A protein surface that mixes exposed hydrophobic groups with lysines and arginines poses an awkward chemical problem: a binder has to cover the greasy parts without stranding the charges away from water. The site on bacterial very short patch repair endonuclease was such a surface.

Target sequence: MADIVDTETRSRMMSAVRAKNSKLEIAVRRRLFAAGFRYRLHRKGLPGTPDLVFAKYQAVLFVHGCFWHYHGCHLSKIPSTRSSWWKEKLEANRRRDSKVMSELRNLGWRVLIVWECSFRKSKIDRKNALDSIAEQVGCFLKSEKRLLEIPRLKQRTQK

The starting design was a 63-residue minibinder with two helices: QNYLYQIMEVMGKAMPYAEKLEAGIELTPEEQAEFDELRRELTRLIPLFVKDQMEDAKEIAEQ

Predicted structure:
Amino acid sequence: MADIVDTETRSRMMSAVRAKNSKLEIAVRRRLFAAGFRYRLHRKGLPGTPDLVFAKYQAVLFVHGCFWHYHGCHLSKIPSTRSSWWKEKLEANRRRDSKVMSELRNLGWRVLIVWECSFRKSKIDRKNALDSIAEQVGCFLKSEKRLLEIPRLKQRTQK
Amino acid sequence: QNYLYQIMEVMGKAMPYAEKLEAGIELTPEEQAEFDELRRELTRLIPLFVKDQMEDAKEIAEQ
């Protein structure tokens, strides 16, 4: 793997992904702060190291990239070459995320996930998308709900 | 414009060659030429992905 792409190029890819996710997190938390919500960033000692911790509301928020966290949306399409290898790698990531969510739930935390695709709708006013994300987060924080994913995907058939 | 998907497709084509090299197996001239072409394609695609991500980041920050 290392011989396919050099270290500097790989680092630039990862830095660009982090920069985008960081800006999304900032845009959401600024809106929440303006609405009167308070939080802490990257609280150590919590499973998965949530991006935001709303202690007053016993809630945590993650910003997830859709491909790497295997969301199941149009941004997480499995490559056709070496598809079995990719599927196993991405499913392992999803299993790790599920374990983190279970650990957080067992500790009494409510969980928010803001997916990358919530922002990427090119035909939508980007400000309106960010305002909508923040409004949904705020509503969740004031509710009794235990989990919210933004956006919601179509439900799986119950087995 | 899903550059990440395109990058992962090319990476998948290149992986058998990289696996041979890691195992100490030489590539044939034909295999080496294909591997080099795939690496060139990644050199083209990765900057496009980075630019796309940074444009999204800029648009978010402006809101």
């Amino acid at each position: 793997m290392a011989d396919i792409v050099d270290t500097e190029t790989r680092s630039r890819m990862m830095s660009a992904v982090r920069a985008k996710n960081s800006k999304l997190e900032i845009a959401v938390r600024r809106r929440l702060f303006a609405a009167g919500f308070r939080y802490r960033l990257h609280r150590k000692g919590l499973p998965g190291t949530p991006d935001l911790v709303f202690a007053k509301y016993q809630a945590v928020l993650f910003v997830h990239g859709c491909f790497w966290h295997y969301h199941g949306c149009h941004l997480s399409k499995i490559p056709s070459t070496r598809s079995s290898w990719w599927k196993e790698k991405l499913e392992a990531n999803r299993r790790r995320d599920s374990k983190v969510m279970s650990e957080l739930r067992n500790l009494g935390w409510r969980v928010l996930i803001v997916w990358e695709c919530s922002f990427r709708k090119s035909k939508i006013d980007r400000k309106n998308a960010l305002d909508s994300i923040a409004e949904q987060v705020g509503c969740f924080l004031k509710s009794e709900k235990r989990l919210l994913e933004i956006p919601r995907l179509k439900q799986r058939t119950q087995k | 414009q899903n550059y990440l998907y395109q990058i992962m497709e090319v990476m998948g084509k290149a992986m058998p060659y990289a696996e041979k090299l890691e195992a100490g197996i030489e590539l044939t001239p034909e295999e080496q030429a294909e591997f080099d072409e795939l690496r060139r394609e990644l050199t083209r695609l990765i900057p496009l992905f980075v630019k796309d991500q940074m444009e999204d980041a800029k648009e978010i920050a402006e809101q």

Every effect reported here rests on a computed assessment of a predicted structure, so neither structures nor outcomes were measured. Each variant was compared with the baseline, meaning the best design up to that point.

## K13Q/A18I

On the binder's first helix, Lys13 touched target Thr81 and Ala18 touched target Ile4. The predicted outcome of K13Q/A18I was a loss of binding. Both replacements kept those partners, while contacts around the target's N-terminus rearranged. The bulkier isoleucine may have shifted that segment, but neither mutation was tested alone.

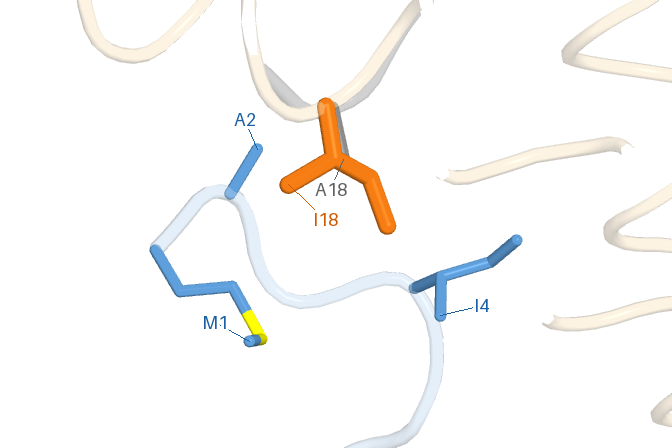
A18I beside target Met1, Ala2 and Ile4, with the old side chain gray, the new one orange and target residues blue. Throughout, dashed lines are the polar contacts of just the one model drawn; a bond that most other predictions lack is treated as absent in the text.

## M15V

Met15, in the first helix, lay against target Met1, Arg82 and Trp85. With M15V, the binder's modelled hold was essentially unchanged. Valine reached only Arg82, suggesting that the other contacts were dispensable. The starting design remained the baseline.

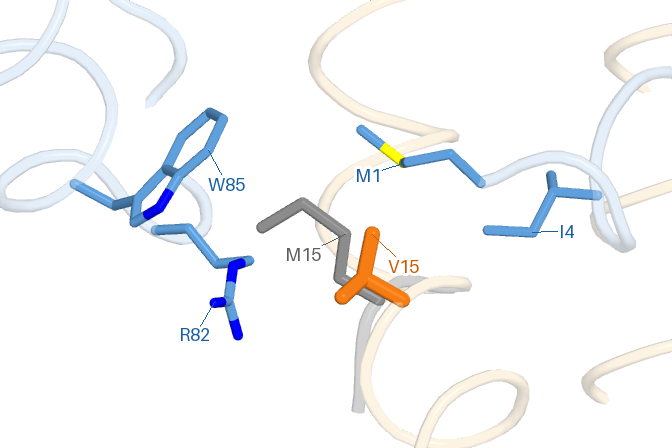
M15V with target Met1, Ile4, Arg82 and Trp85.

## M8K

The first helix placed Met8 among target Phe67, Pro79 and Trp86. M8K was predicted to leave the interaction much as it was. Lysine met the same residues, probably because its long, unbranched chain could stand in for methionine.

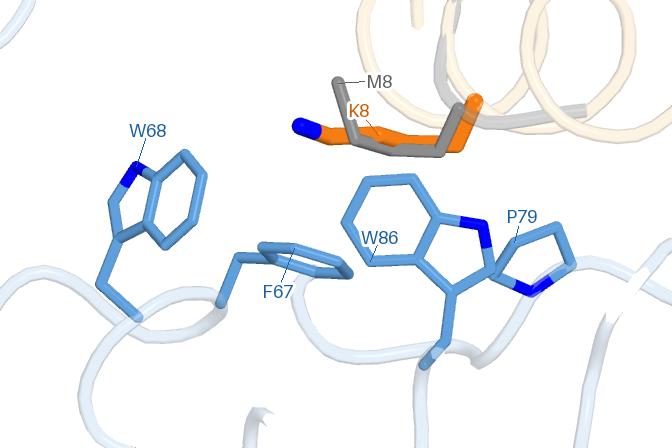
M8K among target Phe67, Trp68, Pro79 and Trp86.

## I7V/P47N

Ile7, in the first helix, rested on target Met13, while Pro47, in the second, had no consistent partner. The I7V/P47N mutations boosted predicted affinity and entered the baseline. Val7 only grazed Met13, but Asn47 formed a hydrogen bond to target Arg12. That bond, or the removal of a proline from a helix, may have helped, although the two mutations' effects could not be separated.

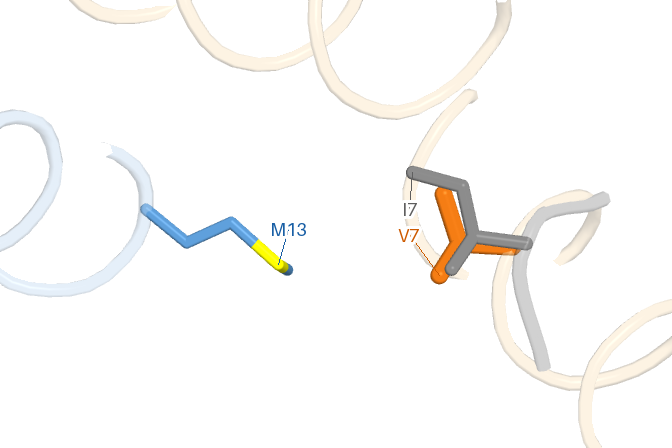
I7V next to target Met13.

## A14V/I46H

Ala14, in the first helix, touched target Ile4, and Ile46, in the second, touched target Val5, Thr9 and Met13. The computed outcome of A14V/I46H was a large loss of binding. The new residues kept the same partners, so those contacts did not explain it. Crowding by valine or a polar ring in a largely nonpolar spot could have been responsible.

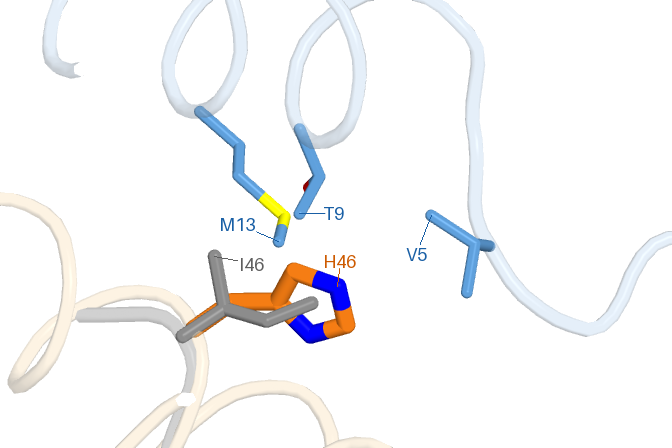
I46H with target Val5, Thr9 and Met13.

## M8L

In this baseline, the binder's Met8 touched target Trp68 as well as Phe67, Pro79 and Trp86. With M8L, the predicted hold loosened. Leucine missed Trp68, and binder Met11 and Met15 lost target Ile4 and Trp85, respectively. Lysine had been tolerated without touching Trp68, so leucine's branched shape seemed the likelier problem.

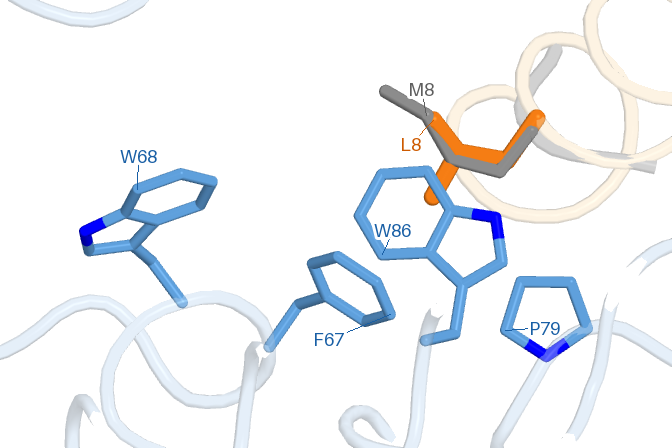
M8L among target Phe67, Trp68, Pro79 and Trp86.

## I60L

Near the end of the second helix, Ile60 nestled among target Lys20, Lys23, Phe119 and Arg126. In the prediction, I60L left the interaction about as strong as before. Leucine traded Phe119 for target Leu24 and Leu130, apparently an even exchange of hydrophobic contacts.

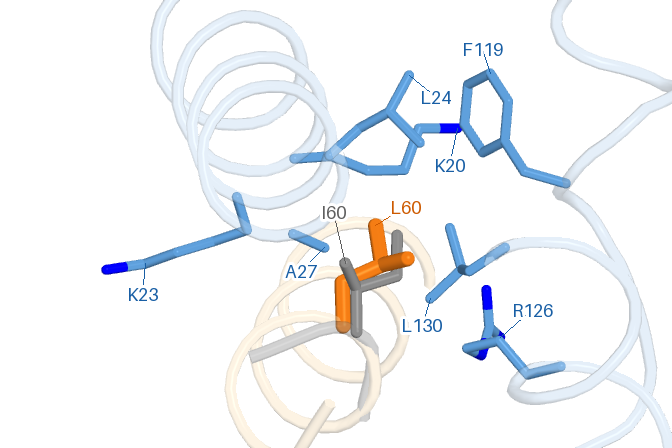
I60L with target Lys20, Lys23, Leu24, Phe119, Arg126 and Leu130.

## L42I

Leu42, in the second helix, leaned on target Val5. The L42I mutation raised predicted affinity and was carried forward. Isoleucine only brushed target Ile4 and Val5, so the contacts offered no clear reason for the gain.

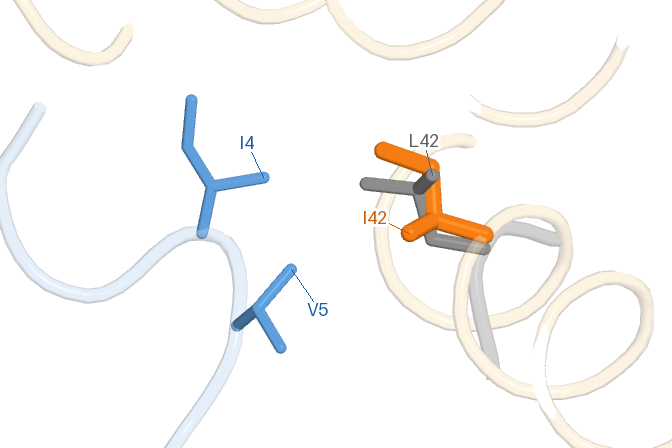
L42I beside target Ile4 and Val5.

## I46G

One helical turn along, the binder's Ile46 still met target Val5, Thr9 and Met13. The outcome of I46G was a predicted gain in binding, and it joined the baseline. Glycine made only faint contact with Thr9 and Met13, but binder Val7 and Val50 now reached Met13, and Ile42 settled against Val5. Removing the side chain may have let its neighbors approach more closely.

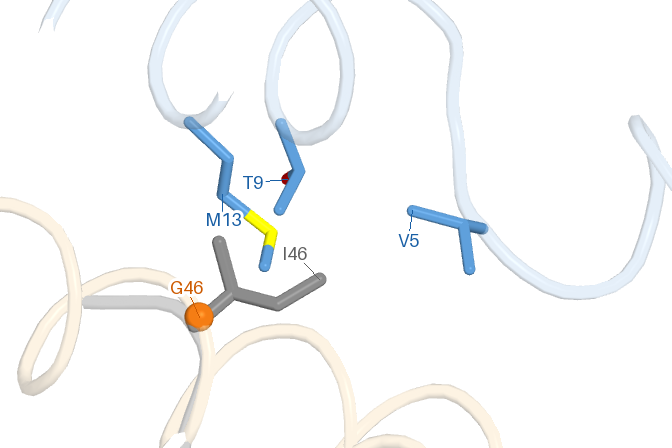
I46G with target Val5, Thr9 and Met13.

## E19R/V50L

Glu19, in the first helix, formed a salt bridge with target Arg82, while Val50, in the second, touched target Arg12, Met13 and Ala16. With E19R/V50L, the modelled hold loosened sharply. Arg19 put a positive charge beside Arg82, and Leu50 retained only Arg12. Repulsion was a plausible cause, though the larger leucine may also have contributed.

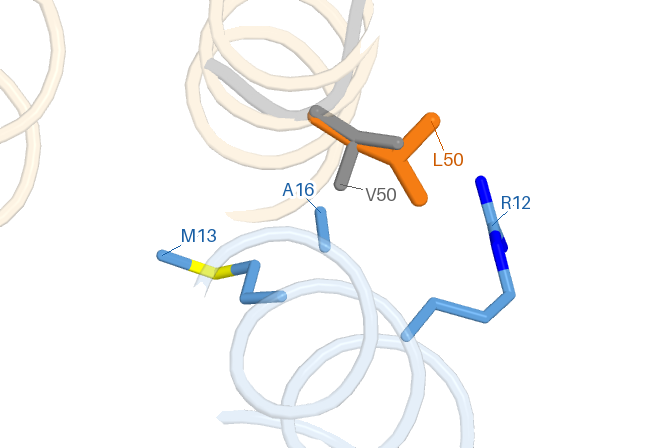
V50L with target Arg12, Met13 and Ala16.

## I60Q

The binder's Ile60 now contacted target Lys20, Lys23, Phe119, Arg126 and Leu130. The thing to know about I60Q was that it greatly weakened the predicted interaction. Glutamine gave up those partners to touch target Leu24 and hydrogen-bond to its backbone. That was probably poor compensation for the lost nonpolar packing.

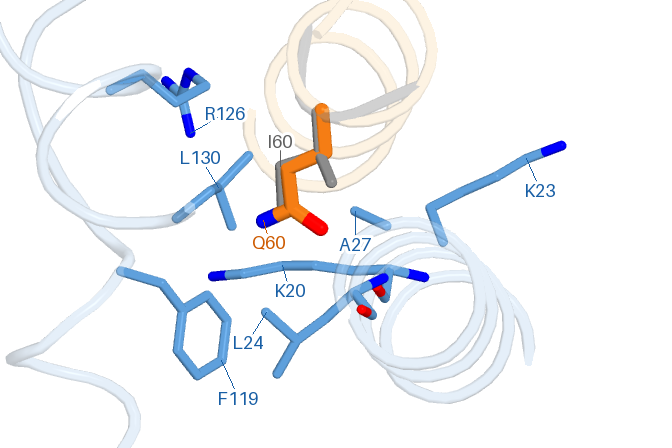
I60Q with target Lys20, Lys23, Leu24, Phe119, Arg126 and Leu130.

## A61E

Ala61, at the end of the second helix, sat against target Lys23. The A61E mutation spared predicted affinity without improving it. Glutamate kept the contact and added a salt bridge to Lys23, whose benefit may have been offset by the cost of shedding water.

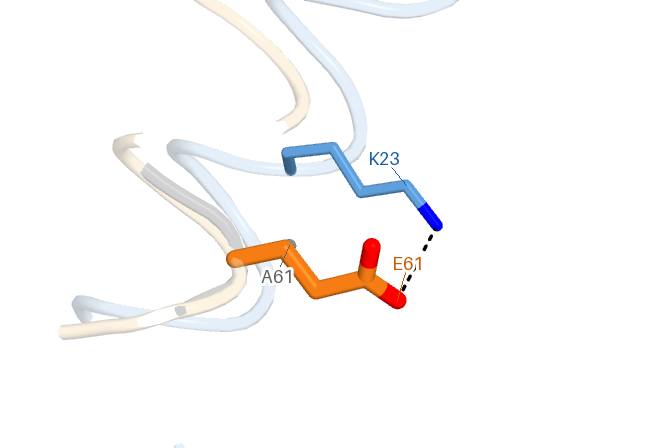
A61E next to target Lys23.

## Q1M

Gln1, at the binder's N-terminal tip, made a hydrogen bond to target Arg120 through its backbone. The computed outcome of Q1M was no real change in binding. Methionine preserved the bond, presumably because it did not depend on the side chain.

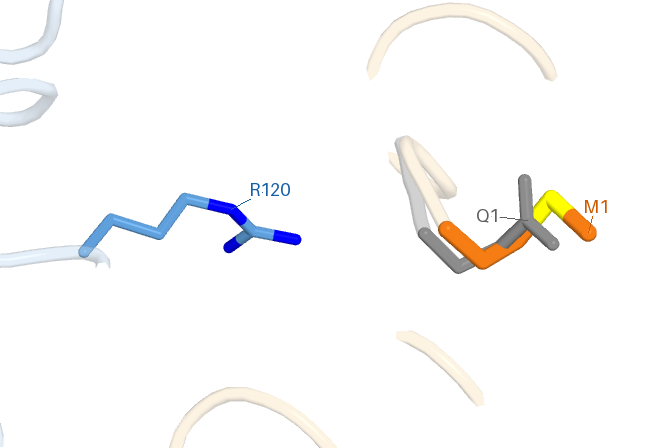
Q1M next to target Arg120.

## Q53R

Gln53, in the second helix, lay over target Ala16. With Q53R, the predicted hold slackened. Arginine kept that contact and formed a salt bridge with target Glu116, but it also pressed against the positively charged target Lys20. The repulsion may have outweighed the new pairing.

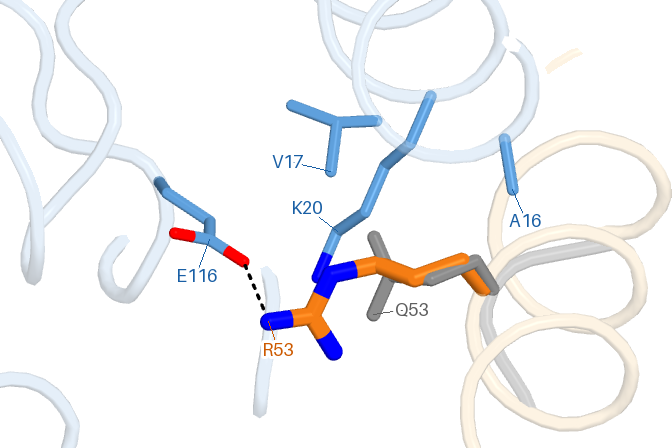
Q53R with target Ala16, Val17, Lys20 and Glu116.

## D56N

From the second helix, Asp56 formed salt bridges with target Lys20 and Arg126. D56N left the computed strength of the interaction largely alone. Asparagine still touched Lys20 but lost both bridges, suggesting that their net contribution was small.

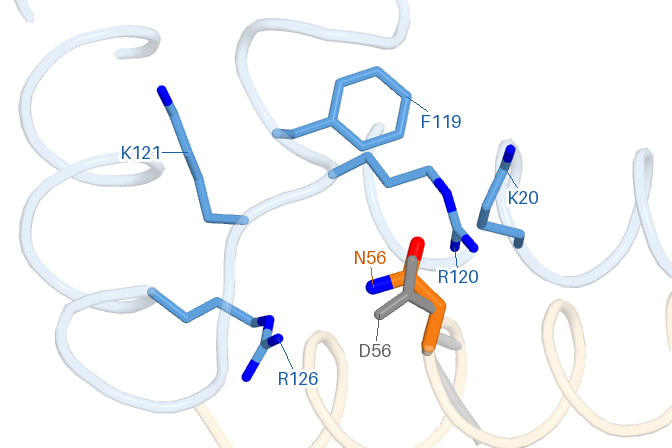
D56N with target Lys20, Phe119, Arg120, Lys121 and Arg126.

## I60R

The baseline still had Ile60 among target Phe119, Leu130, Lys20, Lys23 and Arg126. The I60R mutation severely compromised predicted affinity. Arginine merely skimmed target Ser122, Lys123 and Arg126, and binder Met54 lost target Ala19. A long, positive side chain was probably a poor match for a nonpolar patch ringed by like charges.

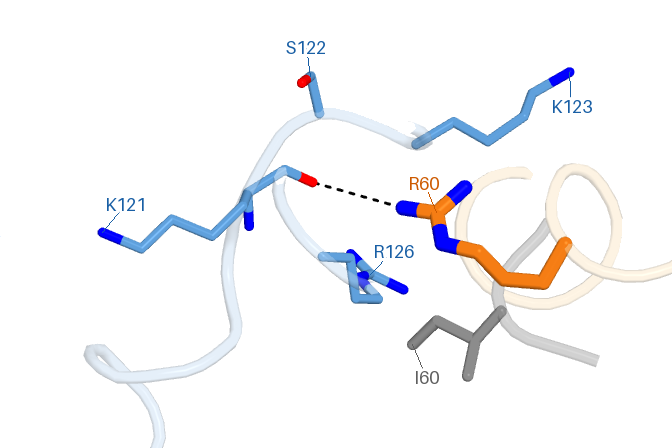
I60R, with the old binder laid onto the new pose, near target Lys121, Ser122, Lys123 and Arg126.

## L4M

Early in the first helix, Leu4 rested on target Phe67. The predicted outcome of L4M was no appreciable change in binding. Methionine kept Phe67 and also reached target Met13, so either hydrophobic side chain seemed adequate.

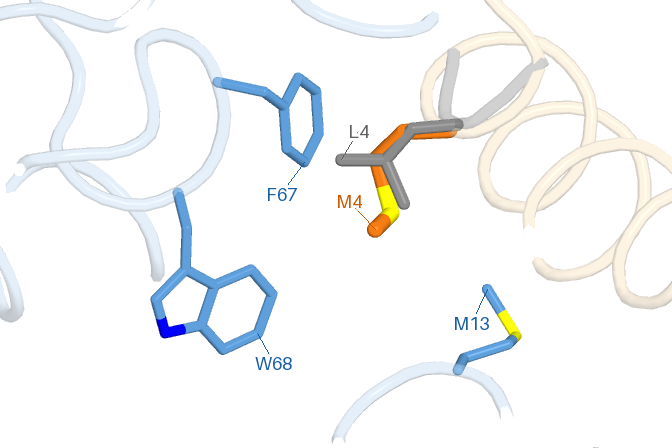
L4M with target Met13, Phe67 and Trp68.

## G12A/V50A

Gly12, in the first helix, grazed target Thr81 and Arg82, while Val50, in the second, met target Arg12, Met13 and Ala16. With G12A/V50A, the modelled hold stayed about the same, and the baseline stood. Ala12 made fuller contact with Thr81 and Arg82, whereas Ala50 kept only Arg12. The effects may have cancelled, or both may have been small.

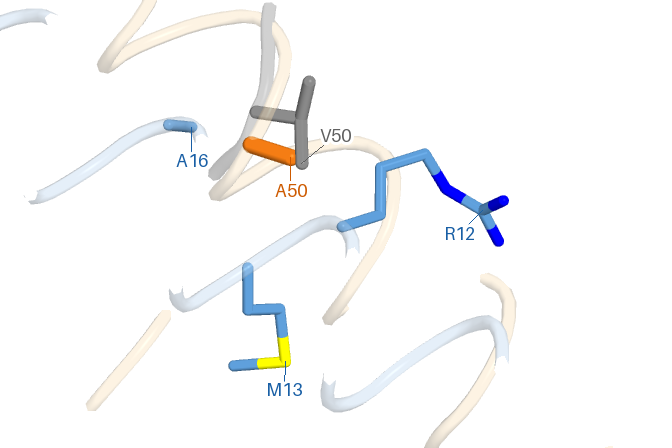
V50A with target Arg12, Met13 and Ala16.

## What the predictions favored

The best design carried I7V/L42I/I46G/P47N. It was predicted to bind far better than the starting design, with a confidently modelled interface.

Final sequence: QNYLYQVMEVMGKAMPYAEKLEAGIELTPEEQAEFDELRREITRLGNLFVKDQMEDAKEIAEQ

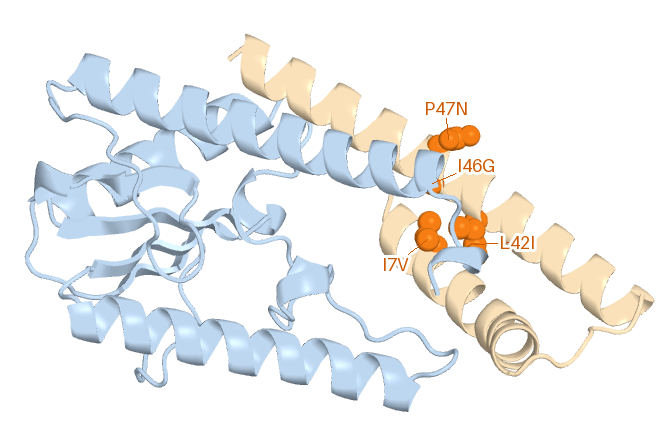
The final complex, with the target pale blue, the binder pale orange and side chains that differ from the start as orange spheres.

The predictions favored two anchors on the binder. Position 8, facing target Phe67, Pro79 and Trp86, suited a long, unbranched chain such as methionine or lysine better than leucine. Position 60 called for a hydrophobic residue, accepting isoleucine or leucine but neither glutamine nor arginine. Against the target's N-terminal region, the preferred arrangement was glycine at 46 and isoleucine at 42, along with the jointly introduced Val7 and Asn47. Binder Glu9 also hydrogen-bonded to target Ser80 and Thr81, though its importance went untested.

Adding a salt bridge at binder position 61 or removing those at 56 made little predicted difference. The clearer warning concerned like charges: every variant that introduced arginine near the target's basic residues, at 53, at 60 or, with a second mutation, at 19, fared worse. Overall, the predictions favored well-fitted nonpolar side chains, with neutral or acidic residues facing the target's lysines and arginines.